A threonine on a surface loop is the landmark of this site, with both antibody chains gathered around it. The target is a thioesterase domain-containing protein from Bdellovibrionota, and the binder is an antibody Fv. Every structure and effect on binding here is a computed estimate, not a measurement.

Target sequence: MSVAQPVNPFLAQMGIKLLKWEEGYAEFEMPIQTWHMNRQGALQGGVVSTLVDAACGYAGFYAPPGQPEVHGVTITLNVNFVSSTNSGVLKAVAKKIGGGRKIFFSEAQVFTETGVLIASGQGSFKYRTK

Starting binder: VH: QVQLLESGGKLVKPGGSLRLSCAASGFTFSNGGMIWIRQAPGKGLEWISYIGADGSNTIYADSLMGRFTISRDNAKNSLYLQMNSLRTEDTAVYYCARSQRIYHPGSFSVYVFVHWGQGTLVTVSS VL: DIVMTQSPLSLPVTPGEPASISCRSSQSSSAIFGKNRLEWYLQKPGQSPQLLIYLASNRLSGVPDRFSGSGSGTDFTLKISRVEAEDAGVYYCMQVVNDLFTFGGGTKVEIK

Binder residues carry H: for the heavy chain or L: for the light chain, and target residues have no prefix. Numbering is sequential along each chain and follows no antibody scheme.

The threonine is T114. H:Y50, H:I59, L:V96 and L:F101 lie against it, while L:D99 and L:R37 hydrogen-bond to it. CDR-H3 and CDR-L1 reach over the neighbouring strands. Each round is compared with the parent sequence, the best design so far.

Round 1. Is predicted binding increased, decreased or unchanged by H:R101E+H:S109T?

Result: Decreased. In CDR-H3 of the parent, H:R101 forms a salt bridge with E29, and H:S109 hydrogen-bonds to E27 and K91 through both backbone and side chain. Glutamate brings negative charge toward an acidic patch, and threonine adds a methyl group that may crowd the serine's position. The variant cannot be placed reliably, so these explanations are inferences.

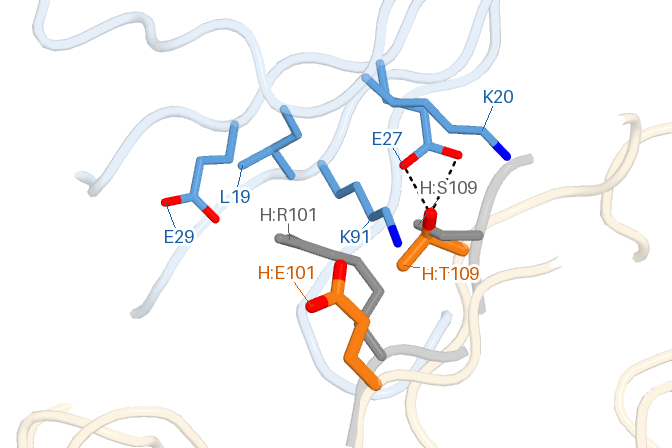
H:R101E and H:S109T near target E27, E29 and K91, with old side chains gray, new ones orange and target residues blue. Throughout, dashed lines are the polar contacts of just the one model drawn; the text counts only contacts that most of the models share.

Round 2. In which direction does H:Y111T+L:D99E+L:F101R shift predicted affinity?

Result: Downward. In CDR-L3, L:D99 hydrogen-bonds to T114 and rests against V116, while L:F101 covers T114. H:Y111 in CDR-H3 only grazes E29. No dependable binding arrangement emerges. Glutamate may overreach the hydrogen bond, and arginine puts a charge where a nonpolar ring was.

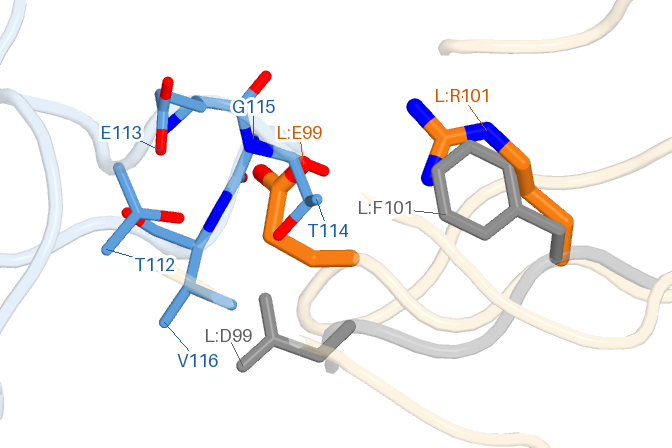
L:D99E and L:F101R beside target T112 to V116, with the variant overlaid on the earlier design's pose.

Round 3. Is H:S109V+L:V96M predicted to be affinity-enhancing, affinity-reducing or affinity-neutral?

Result: Affinity-reducing. Valine lacks the hydroxyl that H:S109 offers E27 and K91. In CDR-L3, methionine replaces the compact L:V96 against T114 with a long, flexible chain. The variant's position is uncertain, and either substitution could be responsible.

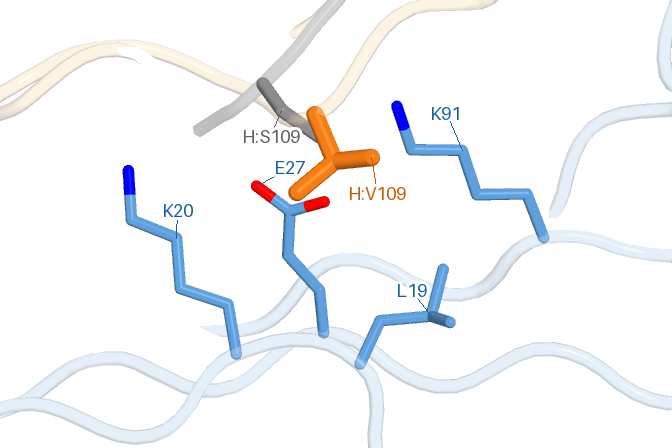
H:S109V with target L19, K20, E27 and K91.

Round 4. Does H:Y50S+H:N57Q+H:H104W sacrifice predicted binding strength?

Result: Yes, strength is sacrificed. In CDR-H2, H:Y50 leans on T114 and H:N57 hydrogen-bonds to E113. Serine probably leaves a gap, and glutamine moves the amide farther out. Tryptophan adds bulk in CDR-H3 where H:H104 just brushes K20. With no trustworthy complex, these effects cannot be separated.

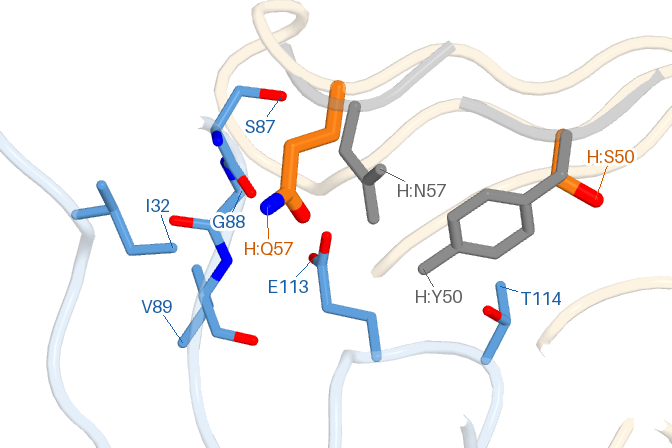
H:Y50S and H:N57Q near target S87, G88, E113 and T114, with the variant overlaid on the earlier design's pose.

Round 5. What does H:Y50R do to predicted affinity for the target?

Result: It reduces it. This substitution comes alone, so the loss belongs to position H:50. Arginine might seem a good partner for nearby E113, but the model finds no convincing way to seat the variant. The tyrosine's particular fit against T114 appears to be worth more than a positive charge.

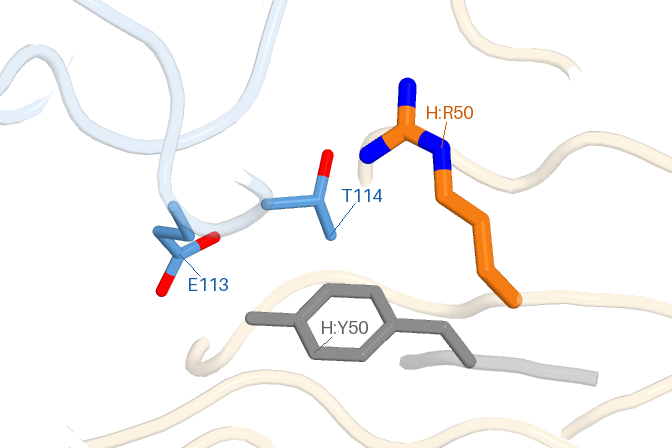
H:Y50R beside target E113 and T114.

Round 6. Is predicted binding increased, decreased or unchanged by H:H104F+L:F101L?

Result: Decreased. Phenylalanine removes the polar ring nitrogens of H:H104 near K20. Leucine keeps L:101 hydrophobic but gives up the flat ring against T114. The binding geometry becomes unclear, so even modest exchanges of shape or polarity may matter here.

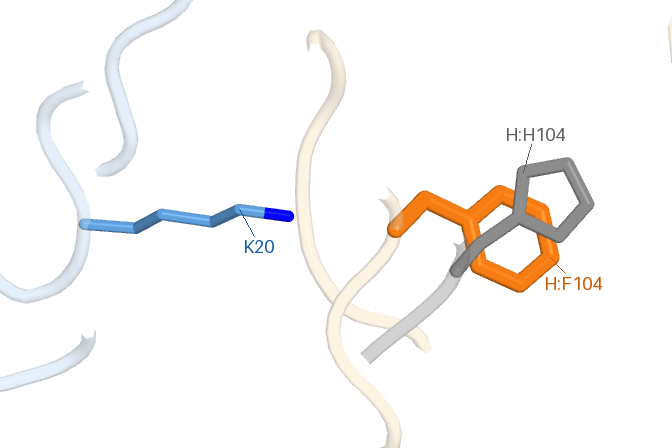
H:H104F near target K20, with the variant overlaid on the earlier design's pose.

Round 7. In which direction does H:Y50T+H:F108L+L:F33D shift predicted affinity?

Result: Downward. L:F33 in CDR-L1 lies across V93, K95, E107, A108 and Q109, with a backbone hydrogen bond to Q109. Aspartate offers little packing surface and brings a negative charge near E107. The variant also loses the H:Y50 ring on T114 and the H:F108 ring, in CDR-H3, on Y25 and V93. It has no reliable placement, and no single cause stands out.

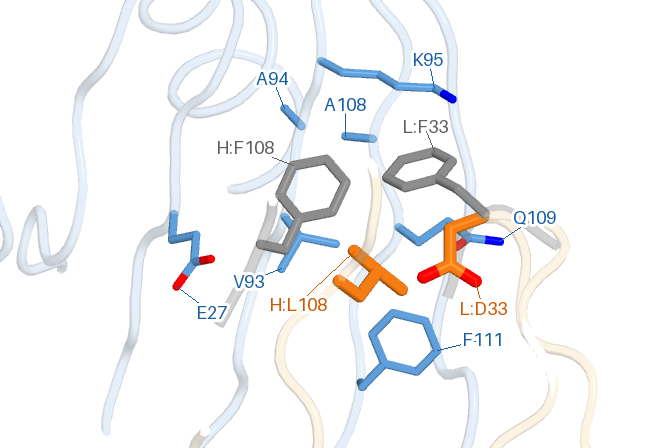
H:F108L and L:F33D among target E27, V93, K95, Q109 and F111, with the variant overlaid on the earlier design's pose.

Round 8. Is H:Y50W+L:F33G+L:D99W predicted to be affinity-enhancing, affinity-reducing or affinity-neutral?

Result: Affinity-reducing. Glycine removes the L:F33 side chain from the strands altogether. The tryptophans may crowd T114, where H:Y50 packs and the small L:D99 makes its hydrogen bond. The model does not settle on a credible complex.

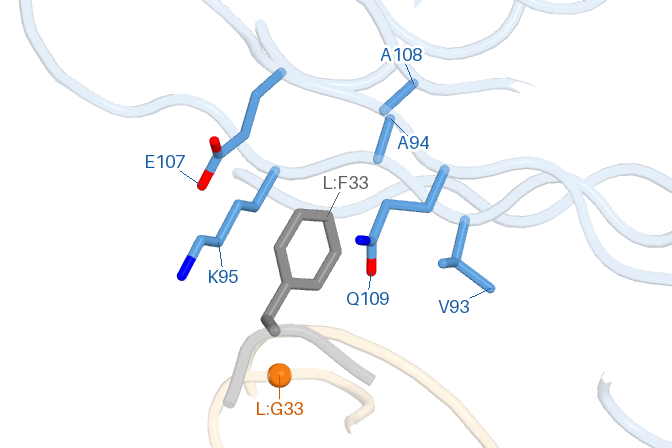
L:F33G over target V93 to K95 and E107 to Q109, with the variant overlaid on the earlier design's pose.

Round 9. Does H:Y50L+H:N57G+H:Y111L sacrifice predicted binding strength?

Result: Yes, it does. Leucines replace the tyrosines by T114 and E29, and glycine removes the H:N57 amide that reaches E113. Each position loses a side chain able to hydrogen-bond, which may explain why the variant cannot be positioned with confidence.

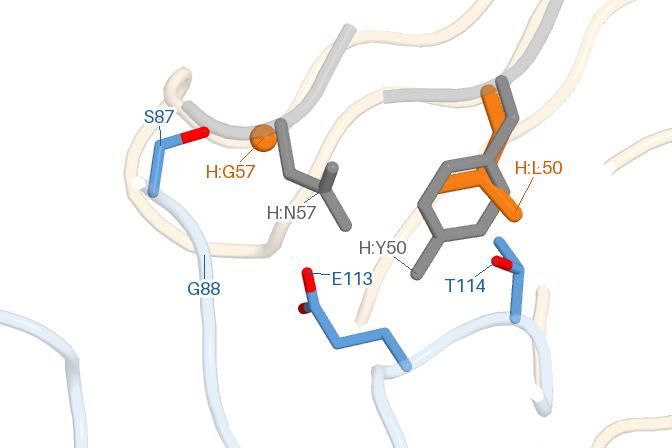
H:Y50L and H:N57G near target S87, G88, E113 and T114, with the variant overlaid on the earlier design's pose.

Round 10. What does H:Y103F+H:S109D+L:F33L do to predicted affinity?

Result: It reduces it. H:Y103 in CDR-H3 makes only glancing contact with L19 and K20, so its hydroxyl has no evident role. Aspartate at H:109 could attract K91 but repel E27, and leucine probably covers the strands less well than L:F33. The binding mode is again unresolved, and the starting design remains the parent sequence.

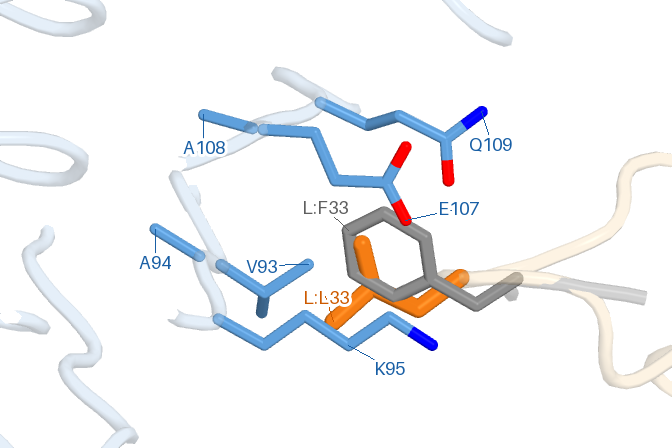
L:F33L over target V93 to K95 and E107 to Q109.

Round 11. Is predicted binding increased, decreased or unchanged by H:N57T?

Result: Increased. Asparagine hydrogen-bonds to E113, whereas threonine bonds to the backbone of G88. The gain comes even though the H:R101 salt bridge with E29 drops out. A short side chain with a hydroxyl seems to suit the G88 loop, which would also fit the glutamine and glycine variants. H:N57T joins the parent sequence.

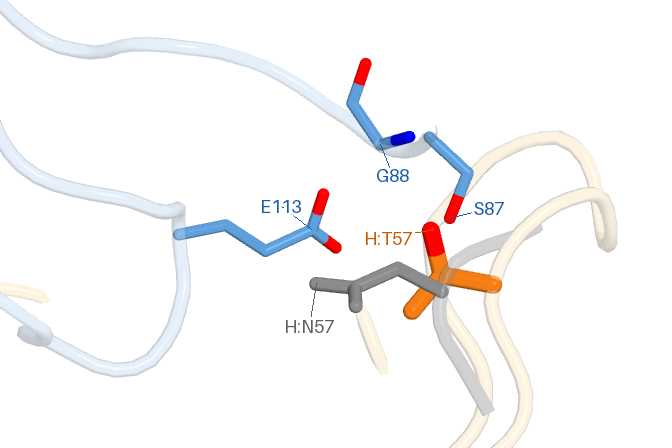
H:N57T with target S87, G88 and E113.

Round 12. In which direction does H:T57L+L:I32T+L:R37T shift predicted affinity?

Result: Sharply downward. Leucine cannot make the H:T57 side-chain hydrogen bond to G88. In CDR-L1, threonine offers F111 less hydrophobic surface than L:I32 does. It is also probably too short to replace L:R37, which bonds to the T114 backbone and lies against G115. No secure arrangement is found, and the parent sequence stays as it is.

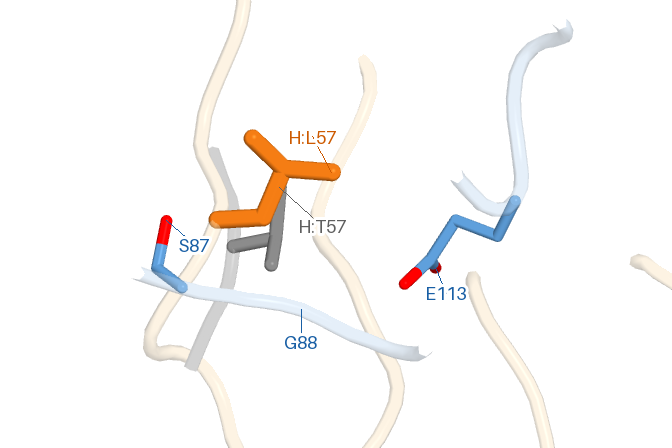
H:T57L with target S87, G88 and E113.

Round 13. Is L:V97L+L:D99N predicted to be affinity-enhancing, affinity-reducing or affinity-neutral?

Result: Strongly affinity-enhancing. Asparagine at L:99 keeps the hydrogen bond to T114, and the two backbones now bond as well. It retains aspartate's size without the charge, which may let CDR-L3 sit closer. L:V97 has no consistent contact, and leucine there lightly touches T114 and G115.

Elsewhere, H:I59 regains its packing on T114 and H:R101 its salt bridge with E29. L:F33 trades packing on Q109 for A94, and L:R37 loses its bond to the T114 backbone. Neither substitution is tested alone, so they share the credit, and both enter the parent sequence.

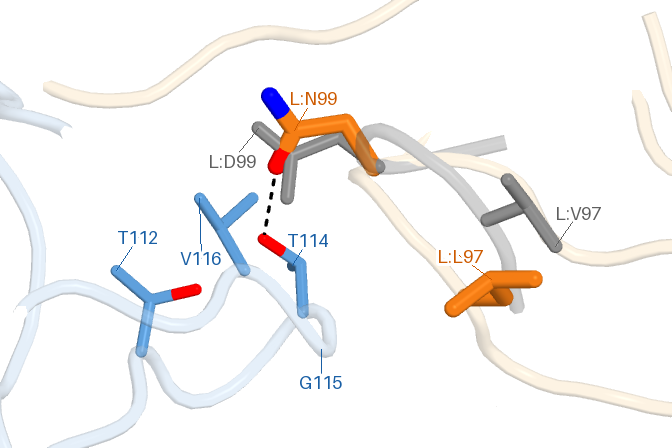
L:V97L and L:D99N beside target T112, T114, G115 and V116.

Round 14. Does H:G33S+H:F108P+L:V96L sacrifice predicted binding strength?

Result: No, strength improves. H:G33 in CDR-H1 has no lasting contact, while serine there hydrogen-bonds to E113. Leucine at L:96 extends the packing from T114 to G115. Proline gives up the H:F108 packing on Y25 and V93 and its backbone bond to Y25, only skimming Y25 and E27. It may stiffen CDR-H3, or simply be carried by the other substitutions.

L:F33 now reaches Y25, and L:S30 packs against G115 and bonds to its backbone. Hydrogen bonds are lost from the H:S109 side chain to K91, from L:R37 to E113 and from L:N98 to G115. All three substitutions are kept.

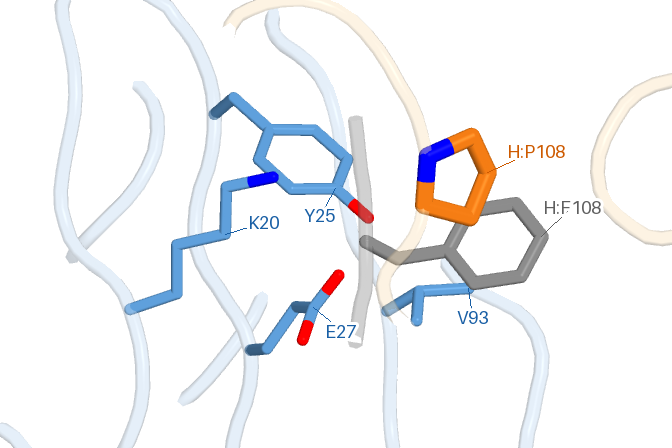
H:F108P with target K20, Y25, E27 and V93.

The best design overall is H:G33S+H:N57T+H:F108P+L:V96L+L:V97L+L:D99N. It is predicted to bind far better than the starting design, with a confidently modelled interface.

Final binder: VH: QVQLLESGGKLVKPGGSLRLSCAASGFTFSNGSMIWIRQAPGKGLEWISYIGADGSTTIYADSLMGRFTISRDNAKNSLYLQMNSLRTEDTAVYYCARSQRIYHPGSPSVYVFVHWGQGTLVTVSS VL: DIVMTQSPLSLPVTPGEPASISCRSSQSSSAIFGKNRLEWYLQKPGQSPQLLIYLASNRLSGVPDRFSGSGSGTDFTLKISRVEAEDAGVYYCMQLLNNLFTFGGGTKVEIK

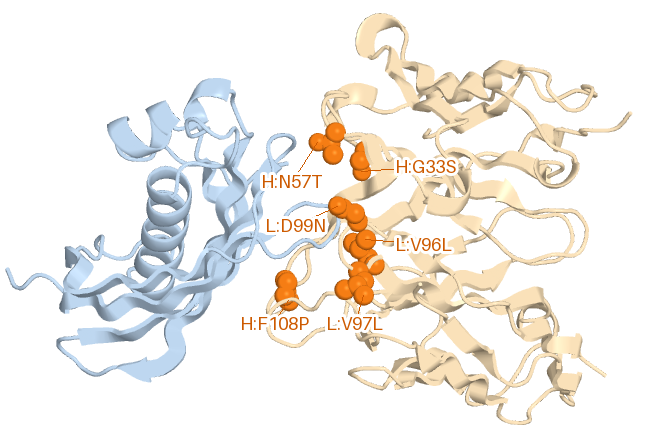
The whole final complex, with the target pale blue, the binder pale orange and side chains that differ from the start as orange spheres.

The predictions favor a binder that encloses the loop from E113 to G115. T114 takes aromatic rings at H:50 and L:101, aliphatic side chains at H:59 and L:96, and a small neutral amide at L:99. Hydroxyls suit the polar rim, with H:S33 and H:Y50 bonding to E113 and H:T57 to S87 and G88. Only H:Y50 and H:T57 are supported by single substitutions, so the other preferences are less certain.

On the strands, the predictions favor hydrophobic packing from L:F33 between Y25, V93 and Q109, and from L:I32 on V93 and F111. The acidic patch suits hydrogen-bond donors and a positive charge: in the final model H:R101 pairs with E27, H:S109 also bonds to E27, and H:Y111 bonds to E29. The CDR-H3 backbone holds K20 and K91.

The predictions argue against placing acids near E27, E29 or E107, crowding T114 with arginine or tryptophan, shrinking L:F33, and replacing H:Y50 or H:S109. A ring at H:108 appears dispensable, at least alongside the substitutions that accompany the proline.